Mutating a minibinder against a cysteine-rich VLP domain-containing protein

The target, a cysteine-rich VLP domain-containing protein from Bacillota (possibly a single domain of it): MLKIKPPQVERINTLVRNLCCNCIDENCLLLDDGEEHSCVQLLCVSGIYCNYFKNAVLPADKELYAKIMKYNDEKP

The starting design, a 76-residue minibinder: NHLRSSRALRRLILEMIRYIRRNLSGPGLEQFIRAAERHADASHRSQERVIAALLKHLRQNDPRARRRYLRAARRL

In silico complex, binder last:
Amino acid sequence: MLKIKPPQVERINTLVRNLCCNCIDENCLLLDDGEEHSCVQLLCVSGIYCNYFKNAVLPADKELYAKIMKYNDEKP
Amino acid sequence: NHLRSSRALRRLILEMIRYIRRNLSGPGLEQFIRAAERHADASHRSQERVIAALLKHLRQNDPRARRRYLRAARRL
């Protein structure tokens, strides 16, 4: 799990709501089994839990992505 | 009375998926498309959520196609 700083939470949540195509009304299409299930990334305040978000969504915000990867000592 | 039928929603979902698969690319697209296909034959509520997700994807990647499919969805 990638760790984040508290001020980054709202910026991450904005990316989920605006750019994650799986996120509809704060629920996740990938978790949908006929019933709605909440986006796990929106519930998290301490890190990046969702691999889809990490790999497919987060890189669209290059500055935020670079800061998070540097904080976790990982390559972008 | 213009109640949507499950067959009409299924056809729209599959047409949108076909368009996206032919014309667009990007990280996580295959995973998103497989999830959307899973719901083409699902409940009416799942089909509506999938259409919303497909339109959200098009909003970011092909705004002209989004307008066309949004109009098609509204006519159902």

The site is mostly loop, running from target C20 to E36, with neighbouring helices supplying R17, N18, L19, Y52 and A56. It offers nonpolar side chains at C21, I24, L29 and L30, exposed backbone, and acidic groups at D32 and E36. The binder's second helix lies over target L29 and L30, and the loop before it reaches Y52 and A56. Its third helix runs from the target's acidic residues past I24 to N18. All the complexes here are computed models, so both the contacts and the binding outcomes are predictions, not measurements. Each mutant is compared with the parent, meaning the best design so far.

1. S46R lengthens a serine in the binder's third helix that only grazes target D32 and G34. Predicted affinity is essentially unchanged, and the mutation is not kept. The arginine lies against both residues, forming a salt bridge to D32 and a hydrogen bond to the G34 backbone. The cost of desolvating and ordering a long, charged side chain may cancel what these contacts provide.

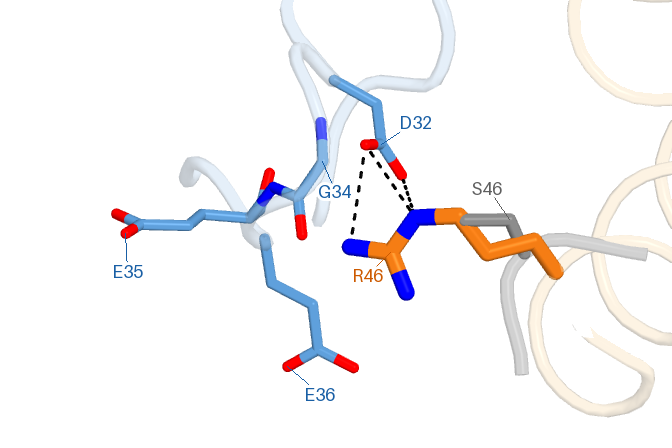
S46R, with the old side chain in gray, the new one in orange, and target D32, G34, E35 and E36 in blue. Each close-up shows one of several predicted models, with close polar atoms joined by dashes; the text counts only contacts that most of the models share.

2. G28S alters a binder loop glycine whose backbone hydrogen-bonds to target Y52, while F32K replaces a second-helix phenylalanine resting on target C21 and L29. The result is a large predicted loss. The mutant cannot be placed reliably on the target, so there are no new contacts to read. A charge on that nonpolar patch is a plausible cause, though the serine may contribute.

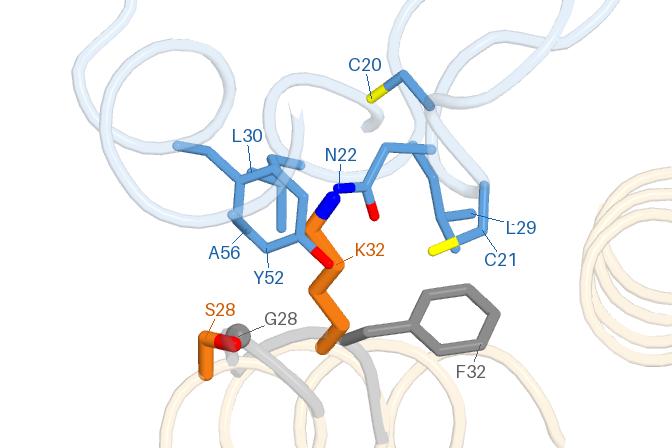
G28S and F32K, laid onto the parent's pose near target C21, L29 and Y52.

3. R49H exchanges a third-helix arginine that forms a salt bridge with target D32 and leans on E36. This mutant is predicted to bind much more weakly, and its position on the target is uncertain. Histidine probably gives up the ion pair and leaves a rigid, polar ring that offers little in return.

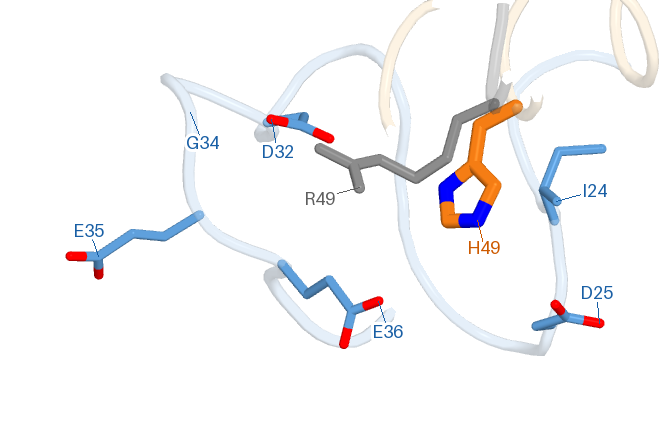
R49H beside target I24, D32 and E36.

4. A36F and A52L enlarge two binder alanines, the first just reaching target L29 and the second sitting against target I24. Predicted affinity falls sharply, and no dependable arrangement emerges. Extra bulk may hold the helices away from the target, but the two mutations cannot be judged separately.

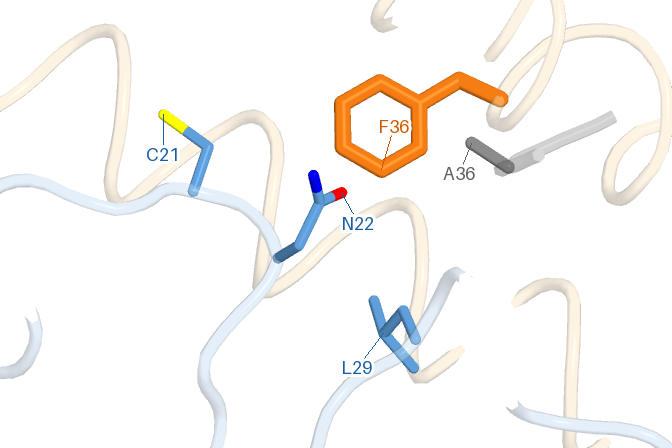
A36F with target C21, N22 and L29.

5. K56R changes a third-helix lysine that hydrogen-bonds to the backbone of target R17, C20 and C23 and lies along C20 and C21. It is predicted to impair binding severely, leaving the complex ill defined. Since the charge is conserved, shape is the likely issue. A compact ammonium group can sit among converging carbonyls where a broad, flat guanidinium may not fit.

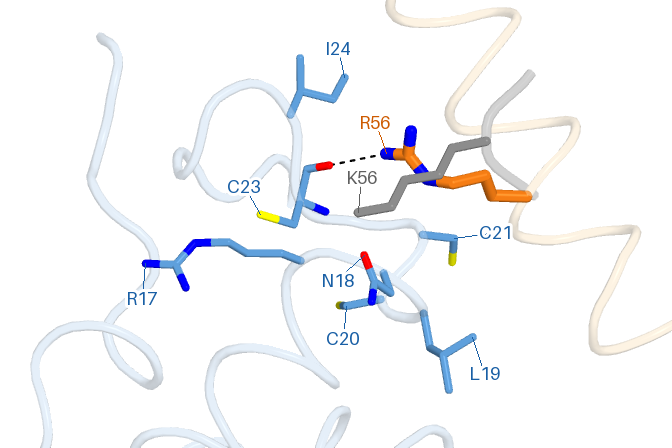
K56R next to target R17, C20, C21 and C23.

6. A53R and R59K both lie in the third helix, where the alanine contacts target I24 and the arginine brushes target N18. The pair brings a large predicted loss, with no trustworthy binding geometry. An arginine could be crowded against I24, although an effect of R59K cannot be excluded.

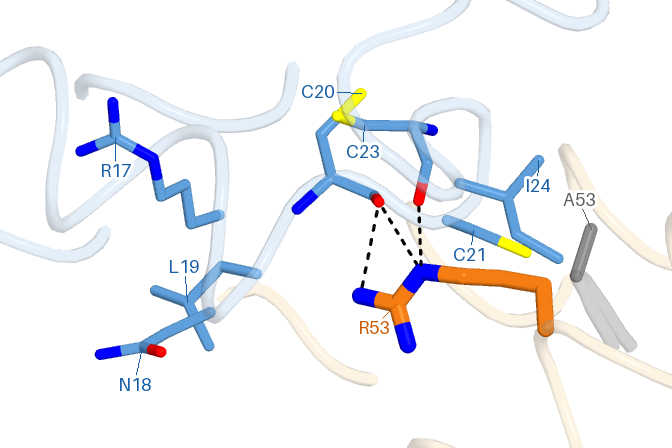
A53R near target C21, C23 and I24.

7. R38I replaces a second-helix arginine in marginal contact with target L29, L30 and D32. Predicted affinity drops steeply, and the binder has no clear placement. The old contacts are too slight to explain this. Perhaps positive charge near D32 matters, or the β-branched isoleucine suits the helix less well.

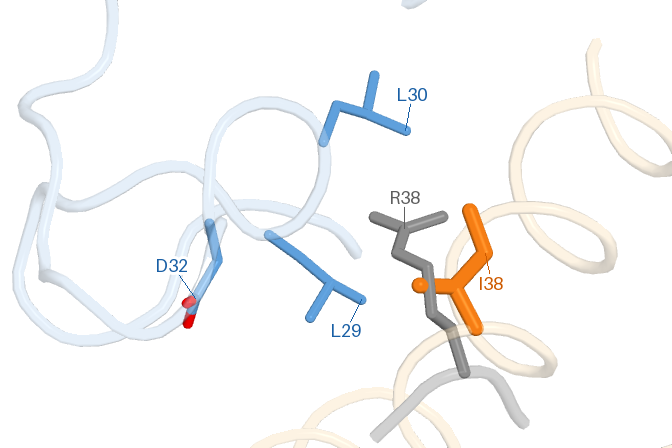
R38I alongside target L29, L30 and D32.

8. F32T puts a small, polar residue in place of the binder's ring on target C21 and L29. Much weaker binding is predicted, and the model does not settle on a docking position. Threonine presumably covers too little of the nonpolar surface that phenylalanine buries.

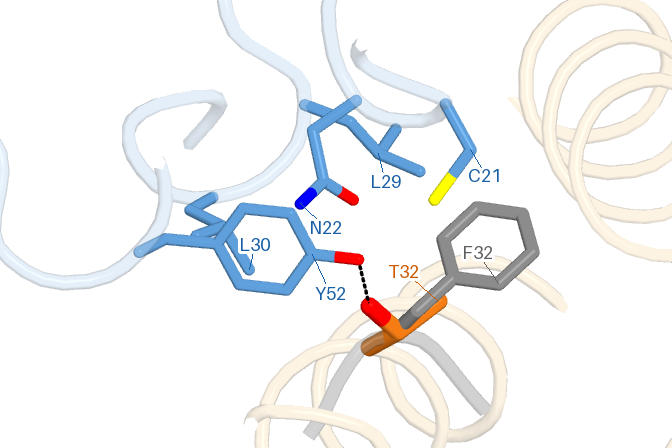
F32T with target C21, L29, L30 and Y52.

9. H39R removes a second-helix histidine that contacts target L29 and D32 and hydrogen-bonds to the D32 backbone, and R49Y removes the arginine paired with D32. Together they are predicted to impair binding greatly. The new contacts cannot be assigned with confidence. Either the lost backbone bond or a poorly accommodated ring at binder position 49 could be responsible.

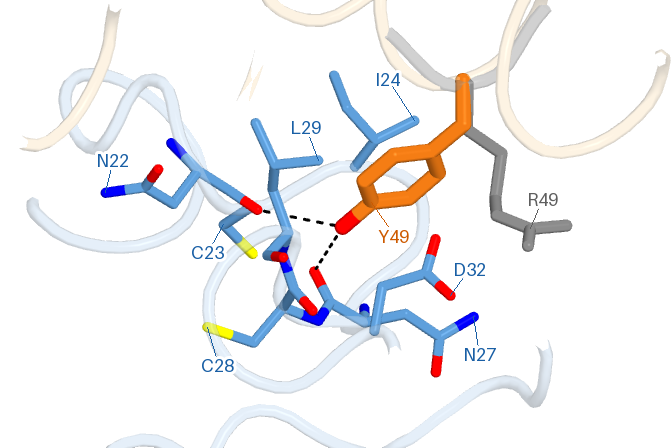
R49Y near target I24, L29 and D32.

10. F32Y adds a hydroxyl to the binder phenylalanine lying on target C21 and L29. The predicted loss is large, and the binding mode becomes uncertain. Taken with F32T, this suggests a snug, nonpolar site that needs filling but has no room or partner for a hydroxyl at the ring's tip.

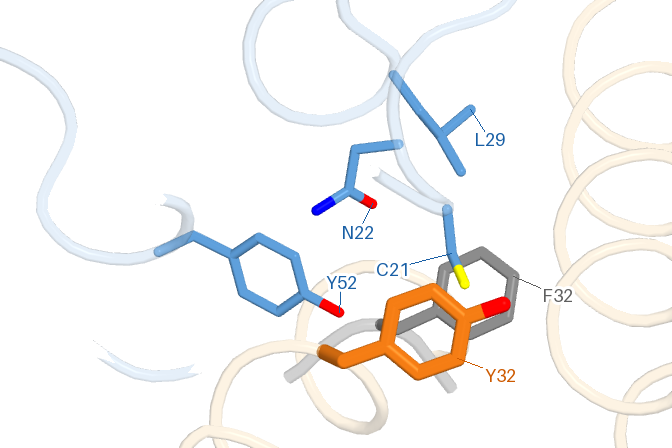
F32Y beside target C21, N22, L29 and Y52.

11. G28K and F32V change the binder glycine bonded to target Y52 and the phenylalanine over target C21 and L29. Predicted affinity falls a long way, with no reliable complex to inspect. Valine is nonpolar but may be too short to stand in for the ring, and lysine may disturb the loop's backbone. Their shares are unknown.

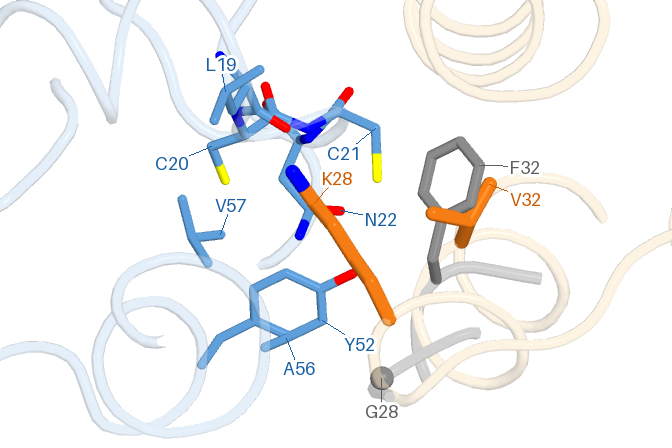
G28K and F32V, superimposed on the parent's pose, with target C21, Y52 and A56.

12. R38K shortens the binder arginine at the fringe of target L29, L30 and D32, and K56V replaces the lysine bonded to the backbone of target R17, C20 and C23. The mutant is predicted to bind far more weakly and lacks a well-defined position. A valine side chain cannot donate those hydrogen bonds, which seems reason enough, though R38K may add to the damage.

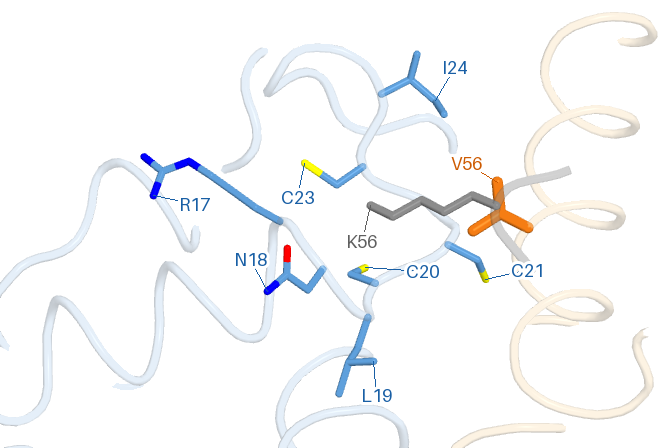
K56V facing target R17, C20, C21 and C23.

13. F32Y is now combined with A53Q, altering the binder's contacts with target C21 and L29 and with target I24, respectively. The outcome is a large predicted loss and an unresolved binding mode. F32Y does as much alone, so all we learn about the glutamine is that it does not rescue the tyrosine.

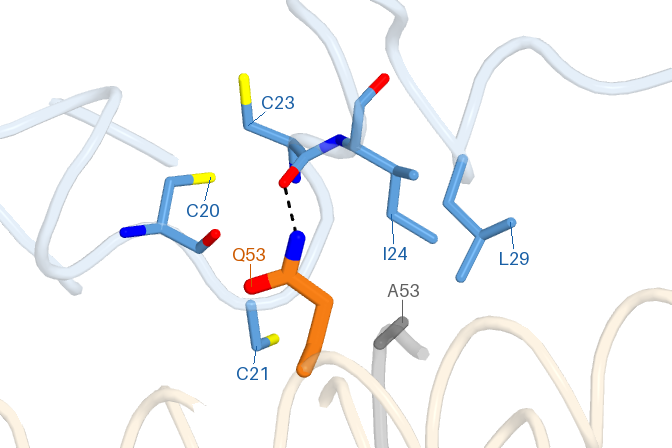
A53Q with target C21, I24 and L29.

14. R49V puts a short, nonpolar side chain in place of the binder arginine that pairs with target D32 and touches E36. Predicted affinity rises greatly, and this mutant becomes the parent. The valine rests against target I24, while binder R45 gains a salt bridge to target D32 and a hydrogen bond to the G34 backbone. The acid therefore still has a partner. Valine probably adds some nonpolar contact and leaves room for a better-placed arginine, which the bulkier histidine and tyrosine may not do.

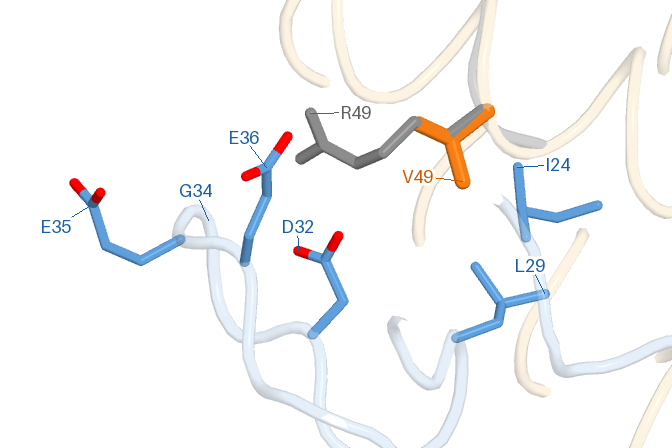
R49V among target I24, L29, D32, G34 and E36.

15. Q31E and A35F are made in the second helix of the new parent, where the glutamine lies against target L30 and Y52 and the alanine against L29. They are predicted to impair binding badly, and no credible placement results. Phenylalanine may be too large for the space over L29, and glutamate brings a charge to a largely nonpolar contact. Either could account for the loss.

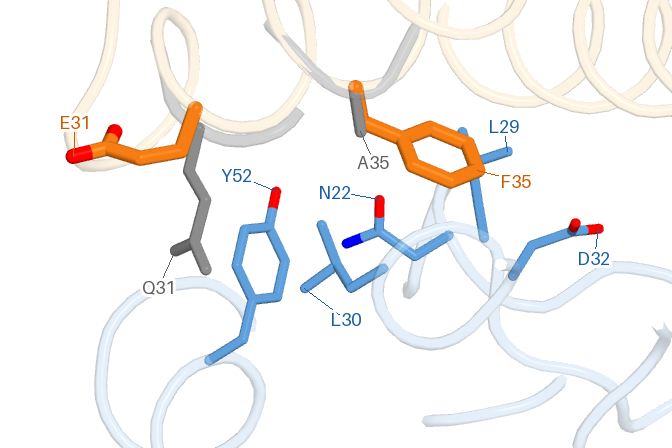
Q31E and A35F, overlaid on the parent's pose, with target L29, L30 and Y52.

16. H44P changes a third-helix histidine with no persistent target contact. Alongside it, Q60N shortens a glutamine that, in this parent, hydrogen-bonds to the backbone of target N18 and L19 and rests on L19. The pair gives a predicted gain, and both are carried forward with R49V. Binder P44 makes no steady contact either, and N60 only skims N18 and L19, so the contacts do not explain the improvement. Proline near the start of the helix might help position the neighbouring binder R45, but neither mutation is tested alone.

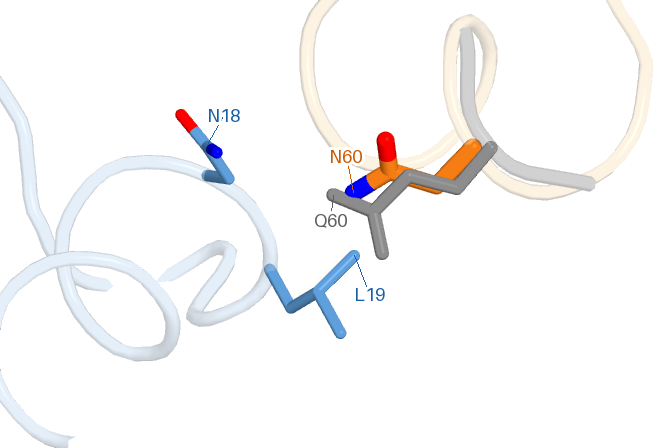
Q60N beside target N18 and L19.

17. Q31E changes the binder glutamine on target L30 and Y52, and V49R restores arginine where the valine now lightly touches target I24 and L29. Predicted affinity falls far below the parent's. The glutamate keeps the same neighbours, while the arginine lies against target E36 and forms a salt bridge with it. Undoing the favourable R49V is a likely cause, possibly compounded by partly burying the glutamate. A new salt bridge evidently does not guarantee a better prediction.

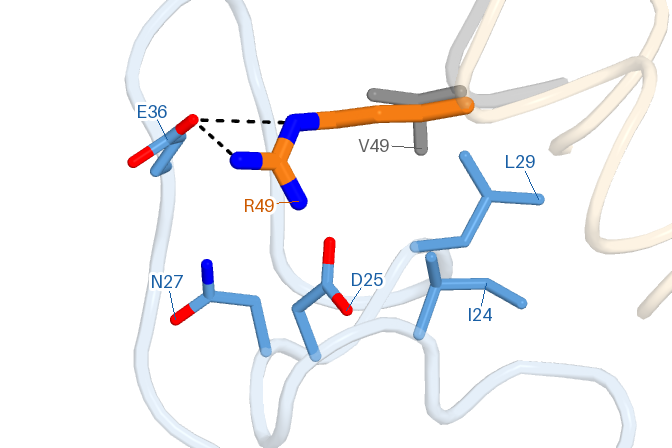
V49R near target I24, L29 and E36.

18. Q31E is paired with N60A, changing the binder glutamine against target L30 and Y52 and the asparagine at the edge of target N18 and L19. This mutant is predicted to bind much more weakly, so the parent stands. Its orientation on the target is unclear. Every mutant containing Q31E fares poorly, which points to the charge as a liability, although it always comes with another mutation.

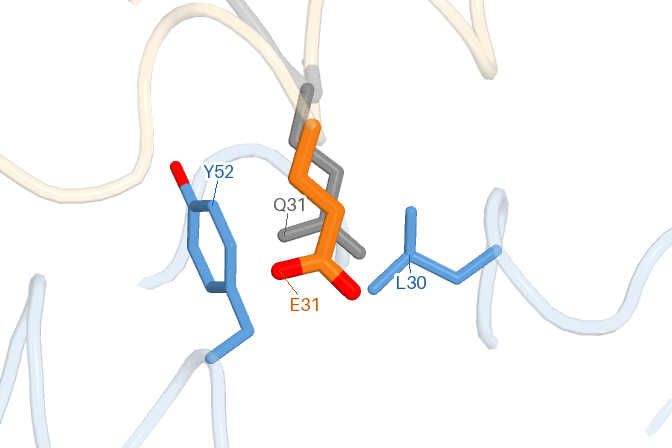
Q31E with target L30 and Y52.

The best design overall is mutant 16, which carries H44P, R49V and Q60N and is predicted to bind far more tightly than the starting design: NHLRSSRALRRLILEMIRYIRRNLSGPGLEQFIRAAERHADASPRSQEVVIAALLKHLRNNDPRARRRYLRAARRL

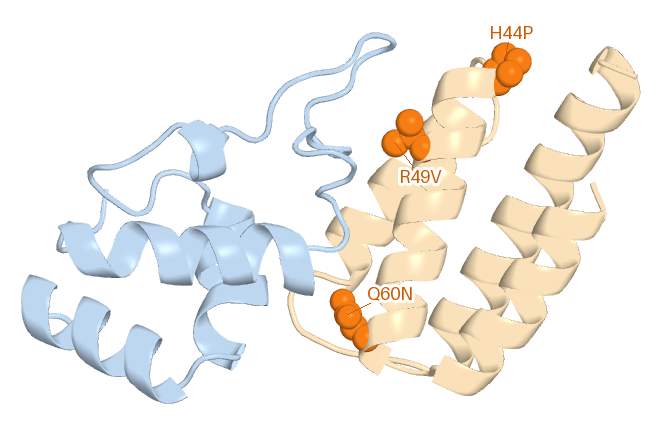
The final complex, with the target in pale blue, the binder in pale orange, and the side chains changed by H44P, R49V and Q60N as orange spheres.

The final interface is modelled with confidence, and the predictions favor a close-fitting nonpolar centre. Binder F32 covers target C21 and L29, and neither threonine nor tyrosine substitutes for it. Binder A35 meets target L29, binder A52 and A53 meet I24, and binder H57 lies on C21. Keeping those alanines small looks prudent, though they are only enlarged in double mutants. The same caveat applies to keeping binder G28 and a neutral Q31 beside target Y52.

Around that centre, the predictions favor hydrogen-bond donors matched to the target's backbone. Binder position 56 calls for lysine, which reaches target R17, C20 and C23. In the final model, binder R38 and H39 bond to the backbone of target D32, and binder R59 to that of N18. At the acidic end, the preferred arrangement is a small, nonpolar valine at binder position 49, with binder R45 engaging target D32 and G34. The changes to avoid are rings at position 49, isoleucine for R38, added polarity or bulk in the centre, and seemingly conservative swaps such as F32Y and K56R, where the fit appears to depend on exact shape.